# A nanobody against ribosome-binding factor A

The starting design is a nanobody that sits against helices and an adjoining loop of ribosome-binding factor A from a candidate division WOR-3 bacterium. All structures and binding effects described here are computed estimates, untested by experiment.

Target: MKNRVKRVGELLKETIAEIILKEFDNPHLGLVTITAVEMTRDLKQATIFFTCYGNENKELTAKKILNNSKGYIKERLKNKIILKYMPELKFEIDETLKKQQRIDKLLKKLKADEGNNTGE

Starting design: QVQLVESGGGLVQAGGSLRLSCVVSGSFDAILRMGWYRQAPGKQRELVAAIGYLGSINYVDSVKGRFTISKDNAKKTVYLQMNSLKPEDTADYFCNLRVLGDYTEEVWGQGTQVTVSS

Predicted structure:
């Protein structure tokens, strides 16, 4: 059960990445990398996490394009892989890097403030 | 609990054509790879053609340009179109799947005989 959900998720990650790379020709999408897929235990819903090269506006544009294209992506999936269930798809921006960068900036600021108080 | 049913074999003259079909039924989470193998009397089973879920297609060199693997995912069927058949192609042809369930496993069909006469 648990291992199965992870394995189907990885199949979806690989297959959707291939579709976006080779079969999705939208000049406004930009460079998108699929980073993770999280599935419900019943295998009927999948959240597709991605990153996009560029600023936050490009990320939001990519999110809109991908979610508006769910029907097309599901049709491409049906042509590539035979699944027990074709899940509903939802695309979300992967915030992991931004969270890490925010922590790094905070640590850098704290270290700079500590240096300014030298002799304490 | 995956079942495979091959069809389309038979006797054909050299230069002729046959189309093999393999229909998949039963329980699985995903099909990762569909393919055809063959075994001539006294020889080891060899890969003929395979198609992966990402669309990669592999052929053994001896059939390139003559055989075409294809699939119909809605019918859960894999096909082997065999053209320009040679006596060397005479063998039992087996459908093979790599499927995902509780674990990854290979599933084999019962085979269909192809005989190519001179």
């Amino acid at each position: 059960m648990k291992n199965r959900v992870k394995r189907v998720g990885e199949l979806l990650k690989e297959t959707i990445a291939e579709i976006i790379l080779k079969e999705f020709d939208n000049p406004h999408l930009g460079l998108v990398t699929i980073t993770a897929v999280e599935m419900t235990r019943d295998l009927k819903q999948a959240t597709i996490f991605f990153t996009c090269y560029g600023n936050e506006n490009k990320e939001l544009t990519a999110k809109k394009i991908l979610n508006n294209s769910k029907g097309y992506i599901k049709e491409r999936l049906k042509n590539k892989i035979i699944l027990k269930y074709m899940p509903e798809l939802k695309f979300e921006i992967d915030e992991t890097l931004k969270k890490q960068q925010r922590i790094d900036k905070l640590l850098k600021k704290l270290k700079a403030d500590e240096g300014n108080n030298t002799g304490e | 609990q995956v079942q495979l049913v091959e069809s389309g074999g038979g006797l054909v003259q050299a230069g002729g054509s046959l189309r093999l079909s393999c229909v998949v039924s039963g329980s699985f989470d995903a099909i990762l790879r569909m393919g055809w193998y063959r075994q001539a009397p006294g020889k080891q089973r060899e890969l003929v053609a395979a198609i992966g879920y990402l669309g990669s297609i592999n052929y053994v060199d001896s059939v390139k340009g003559r055989f075409t693997i294809s699939k119909d995912n809605a019918k859960k069927t894999v096909y082997l179109q065999m053209n320009s058949l040679k006596p060397e192609d005479t063998a039992d042809y087996f459908c093979n799947l790599r499927v995902l369930g509780d674990y990854t496993e290979e599933v084999w069909g019962q085979g269909t005989q192809v005989t190519v006469s001179s």

Numbering runs sequentially along each chain, without an antibody scheme. In the binder's CDR1 loop, Phe28, Ile31 and Met34 gather around target Ile82, while Asp29 and Ile31 form backbone hydrogen bonds with target Lys84 and Ile82. CDR2 lies over target Leu11, Glu14 and Thr15, and CDR3 meets target Arg4 and Arg7. Each step alters the template, meaning the best design so far.

## The three binding loops

The first step makes the changes Leu54Ile and Leu100Phe, replacing leucines that rest on target Thr15 and Arg7, respectively. Predicted affinity falls sharply. The model cannot place the variant reliably, so no contacts explain the loss.

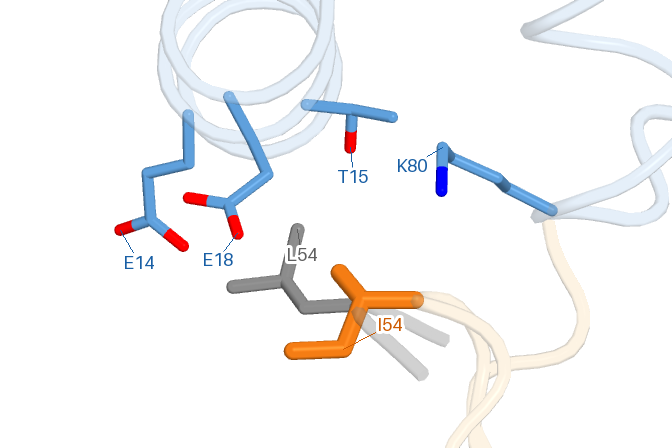
Leu54Ile beside target Glu14, Thr15 and Glu18, with the old side chain gray, the new one orange and target residues blue. These views use one predicted model apiece and draw its polar contacts as dashes; only those that persist from model to model count as bonds in the text.

Phe28Asp replaces a ring lying against target Ile82, and Thr104Pro alters a residue that grazes target Arg7. The pair is predicted to impair binding severely, and its placement is uncertain. A carboxylate is probably a poor partner for the hydrophobic isoleucine, though proline may also distort CDR3.

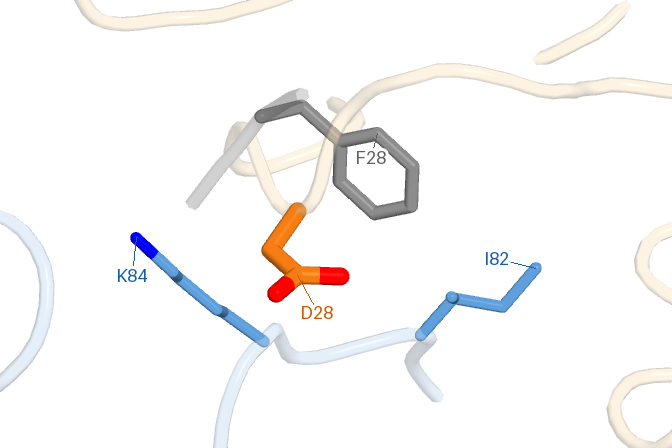
Phe28Asp near target Ile82 and Lys84, with the variant laid onto the template's pose.

The next step combines Leu32Met, Tyr53Met and Asp102Ser. Leu32 and Tyr53 both touch target Leu11, and the tyrosine also contacts target Ile81 and hydrogen-bonds to target Glu14. Asp102 makes a salt bridge to target Arg4 and a backbone hydrogen bond to target Arg7. The variant badly underperforms in silico, with no dependable pose. Removing both polar side-chain interactions is a plausible cause.

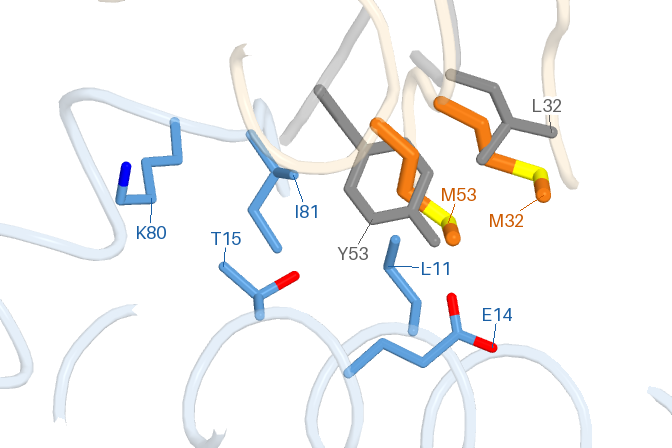
Tyr53Met and Leu32Met near target Leu11, Glu14 and Ile81.

Phe28Trp, Leu54Arg and Asp102Phe enlarge the residues facing target Ile82, Thr15 and Arg4, respectively. By the model, this design is far less likely to bind. Its position is unresolved, but crowding or the missing negative charge could be responsible.

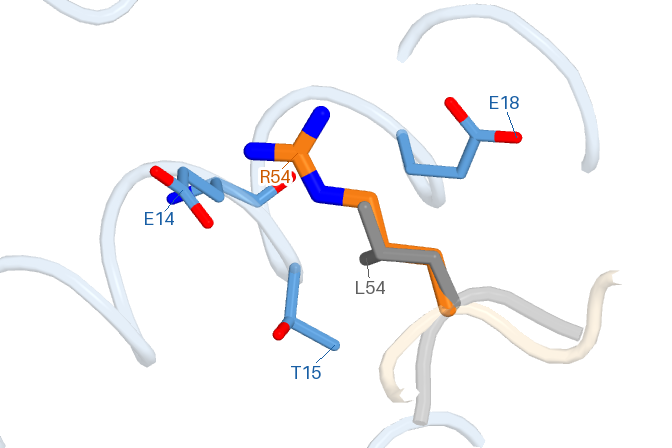
Leu54Arg near target Glu14, Thr15 and Glu18, with the variant laid onto the template's pose.

## Around target Glu14 and the arginines

Tyr53Phe removes the hydroxyl from the partner of target Glu14. It comes with Ile57Thr, at a site without steady contact, and Tyr103His, at one that brushes target Arg7. Predicted affinity drops steeply, and no clear pose emerges. Phenylalanine's inability to hydrogen-bond to the glutamate may contribute.

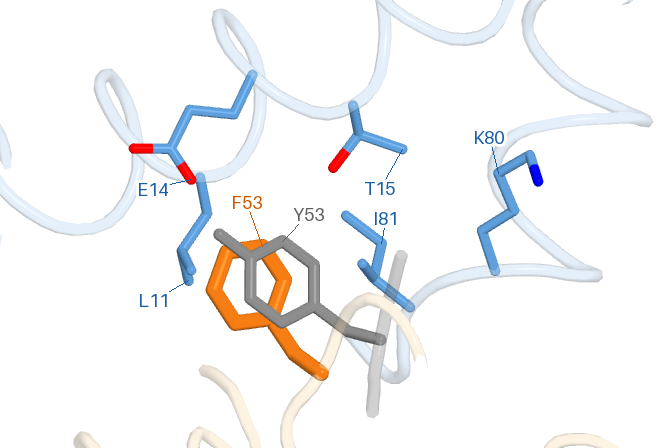
Tyr53Phe among target Leu11, Glu14 and Ile81.

Tyr53Ser and Leu54Lys replace the side chains covering target Leu11, Ile81 and Thr15, while Thr104Trp adds bulk near target Arg7. The combination is predicted to diminish binding greatly. No trustworthy pose results, but serine seems too small to replace the ring's packing.

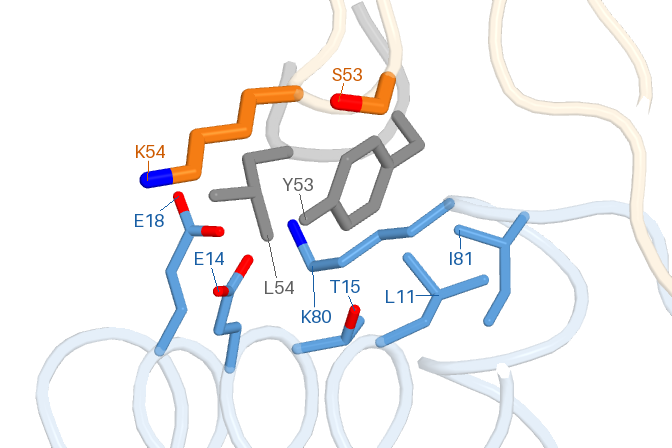
Tyr53Ser and Leu54Lys near target Leu11, Glu14, Thr15 and Glu18.

Asp29Phe replaces another salt-bridge partner of target Arg4, and Leu100Met alters the contact with target Arg7. This variant underperforms in silico and is not placed with confidence. Losing an acid beside a basic patch is a likely cost.

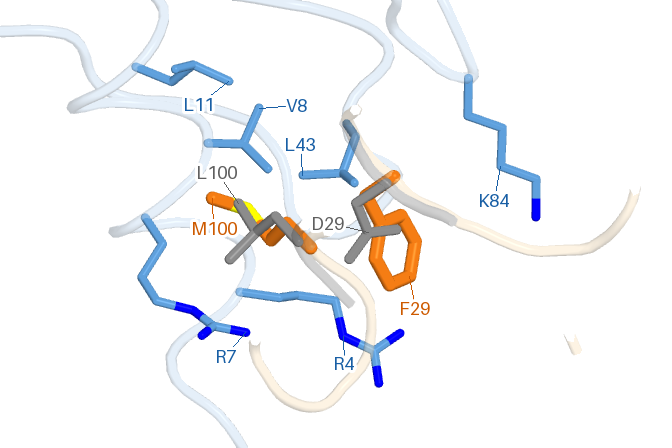
Asp29Phe and Leu100Met near target Arg4, Arg7 and Lys84.

Still on the starting design, Tyr53His changes the ring facing target Leu11, Glu14 and Ile81, and Leu100Ile moves the branch point of the side chain on target Arg7. Predicted affinity rises, and the variant becomes the template. His53 keeps both the packing and the hydrogen bond, while Ile100 spreads across target Arg4, Arg7 and Val8. Binder Asp29 now touches target Leu43, and binder Glu105 forms a salt bridge with target Arg7. A closer CDR3 fit may explain the gain, although neither change is tested alone.

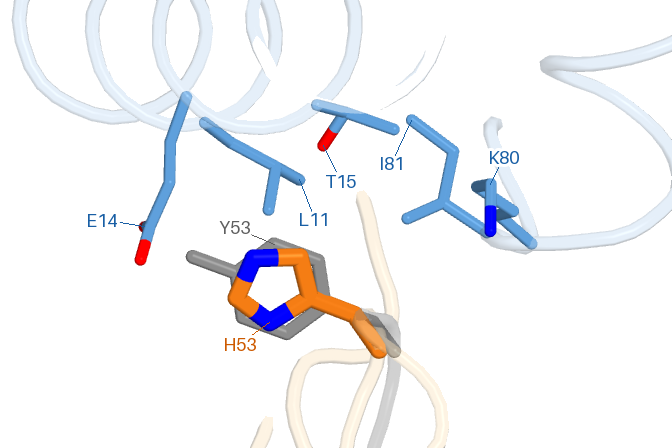
Tyr53His among target Leu11, Glu14 and Ile81.

## CDR2 and CDR3 along the helix

Ser27Glu alters a residue that skims target Lys84, and Ile100Gln makes the side chain over target Arg4, Arg7 and Val8 polar. The step is predicted to impair binding. Glu27 gains a salt bridge to the lysine, but Gln100 retains only target Arg7, and binder Glu105 loses its bridge. The CDR3 losses seem to outweigh the new charge pair.

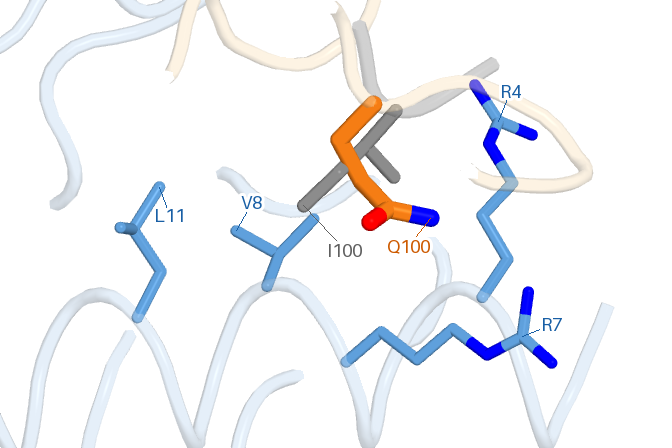
Ile100Gln beside target Arg4, Arg7, Val8 and Leu11.

His53Phe replaces the hydrogen-bond partner of target Glu14, while Glu105Asp shortens the acid paired with target Arg7. Binding becomes less likely, by the model. Asp105 keeps the salt bridge and Phe53 still packs, but the hydrogen bond disappears, as does a contact between binder Lys76 and target Ile82. This suggests that the ring needs a polar group.

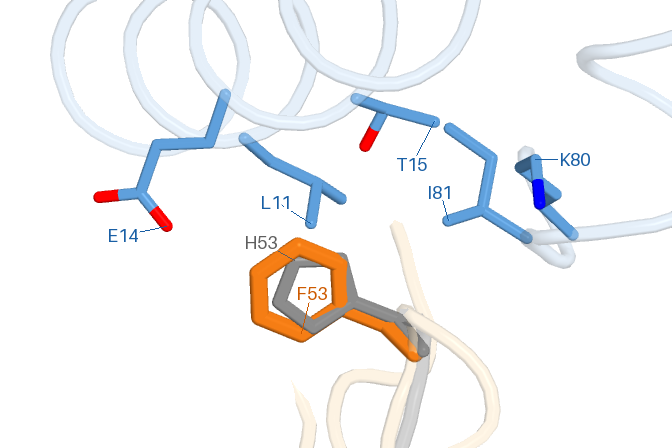
His53Phe among target Leu11, Glu14 and Ile81.

His53Phe is then combined with Leu54Ile, at the contact with target Thr15 and Glu18, and Ile100Ser, at the patch around target Val8. Predicted affinity falls far below the template's. The pose is uncertain, though serine presumably gives up packing in addition to the bond forfeited at position 53.

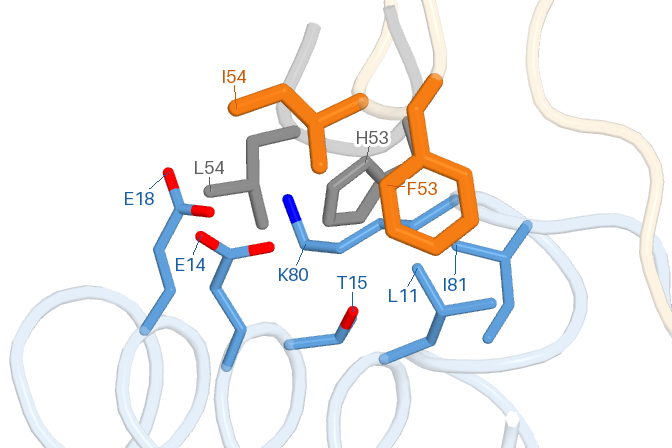
His53Phe and Leu54Ile near target Leu11, Glu14, Thr15 and Glu18.

Within CDR3, Val99His, Ile100Leu and Asp102Ser change a glancing contact with target Arg7, the packing around target Val8 and a salt bridge to target Arg4. The result underperforms in silico. His99 finds no steady partner, Leu100 and Ser102 no longer engage target Arg4, and binder Lys76 and Glu105 lose their interactions. A looser hold on the arginines is the likely reason.

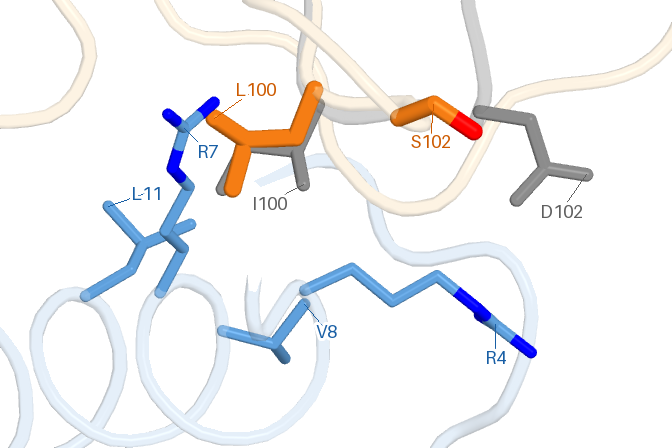
Ile100Leu and Asp102Ser beside target Arg4, Arg7 and Val8.

Ala30Arg replaces a small residue lightly touching target Leu11, Ile82 and Leu83, while His53Phe and Ile100Leu again alter the contacts around target Glu14 and Val8. Together they are predicted to diminish binding markedly, leaving no reliable pose. Arginine may be too large and charged for that nonpolar spot, but both companion changes also occur in other weakened variants.

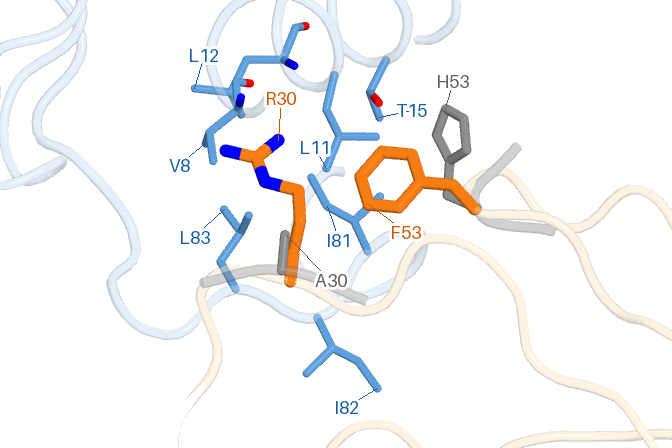
His53Phe and Ala30Arg near target Leu11, Ile81, Ile82 and Leu83, with the variant laid onto the template's pose.

## CDR1 and its neighbors

Ser27Glu returns at the edge of target Lys84, now with Leu32Lys, at the contact with target Leu11, and Gly101Asn, at a site with no steady partner. This design outperforms the template in silico and replaces it. Glu27 pairs with target Lys84, and Asn101 makes a backbone hydrogen bond to target Arg7, although binder Leu54 leaves target Thr15. Lys32 still leans on target Leu11, probably through its hydrocarbon stem. The added polar contacts may supply the gain.

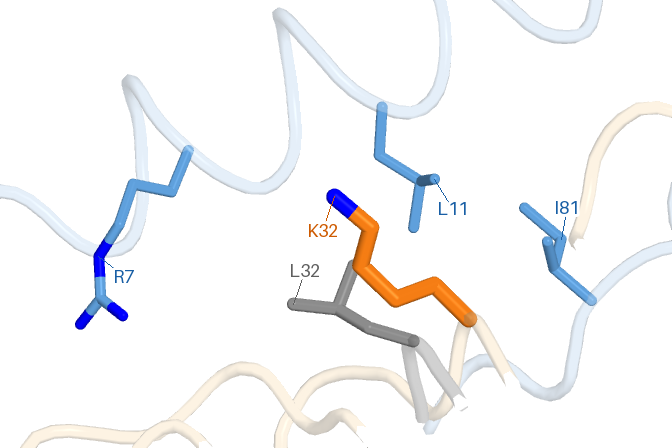
Leu32Lys near target Arg7, Leu11 and Ile81.

Phe28Leu shrinks the side chain on target Ile82, and Leu54Phe enlarges the one now against target Glu14 and Glu18. Predicted affinity falls a long way. Phe54 adds contact with target Thr15, but Leu28 leaves the isoleucine and merely brushes target Lys84, and binder Glu105 loses its salt bridge. Uncovering target Ile82 is plausibly the main cost.

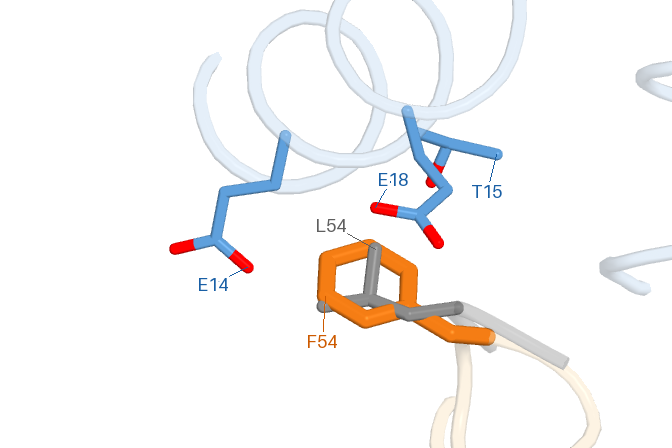
Leu54Phe beside target Glu14, Thr15 and Glu18.

Lys32Asn shortens the residue on target Leu11, and Asp102Phe removes an acid paired with target Arg4. The model finds binding much less likely. Neither new residue holds a steady contact, the nanobody shifts, and binder Asn101 and Glu105 lose their bonds to target Arg7. The replaced side chains may have helped hold the pose.

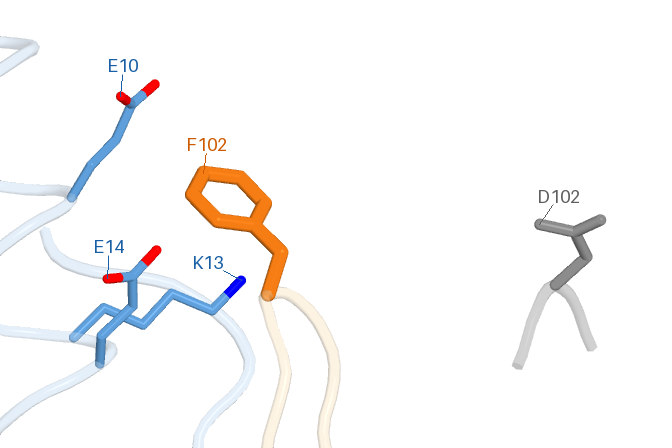
Asp102Phe near target Glu10, Lys13 and Glu14, with the old binder laid onto the new pose.

Glu27Ser takes away the acid paired with target Lys84, Lys32Tyr changes the contact with target Leu11, and Arg98Lys alters a residue with no regular target contact. The step is predicted to boost binding and gives the new template. Tyr32 rests on the leucine, Ser27 only grazes the lysine, and Lys98 stays unengaged. Binder Asn101 loses its hydrogen bond to target Arg7, and Glu105 its salt bridge. The contacts do not readily explain the gain, though a ring may cover target Leu11 better.

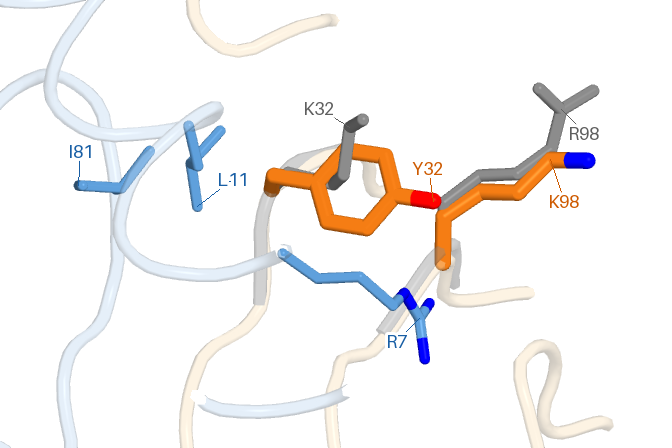
Lys32Tyr and Arg98Lys with target Arg7, Leu11 and Ile81.

## The whole interface

This last template is the best overall and far outperforms the start in silico. Its net changes are Leu32Tyr, Tyr53His, Arg98Lys, Leu100Ile and Gly101Asn, and its interface is modeled with confidence.

Final design: QVQLVESGGGLVQAGGSLRLSCVVSGSFDAIYRMGWYRQAPGKQRELVAAIGHLGSINYVDSVKGRFTISKDNAKKTVYLQMNSLKPEDTADYFCNLKVINDYTEEVWGQGTQVTVSS

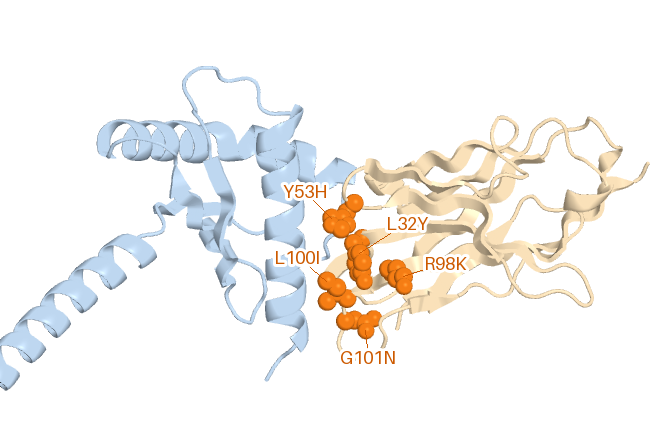
The final complex, with the target pale blue, the binder pale orange and side chains that differ from the start as orange spheres.

The predictions favor a binder that surrounds target Ile82 with hydrophobic Phe28, Ile31 and Met34. Hydrogen bonds to the nearby target backbone come from CDR1 and from framework Lys71 and Asn73. Over target Leu11, position 32 accepts leucine, lysine or tyrosine, with tyrosine in the best design. Position 53 appears to need a ring that can also hydrogen-bond to target Glu14. The basic patch suits Ile100, lying across target Arg4, Arg7, Val8 and Leu11, together with Asp29 and Asp102 paired to target Arg4. A salt bridge to target Lys84 seems dispensable.

The predictions argue against removing those aspartates, replacing Phe28 or Leu54, putting phenylalanine, methionine or serine at position 53, or making position 100 polar. Because every step combines changes, each of these preferences remains an inference.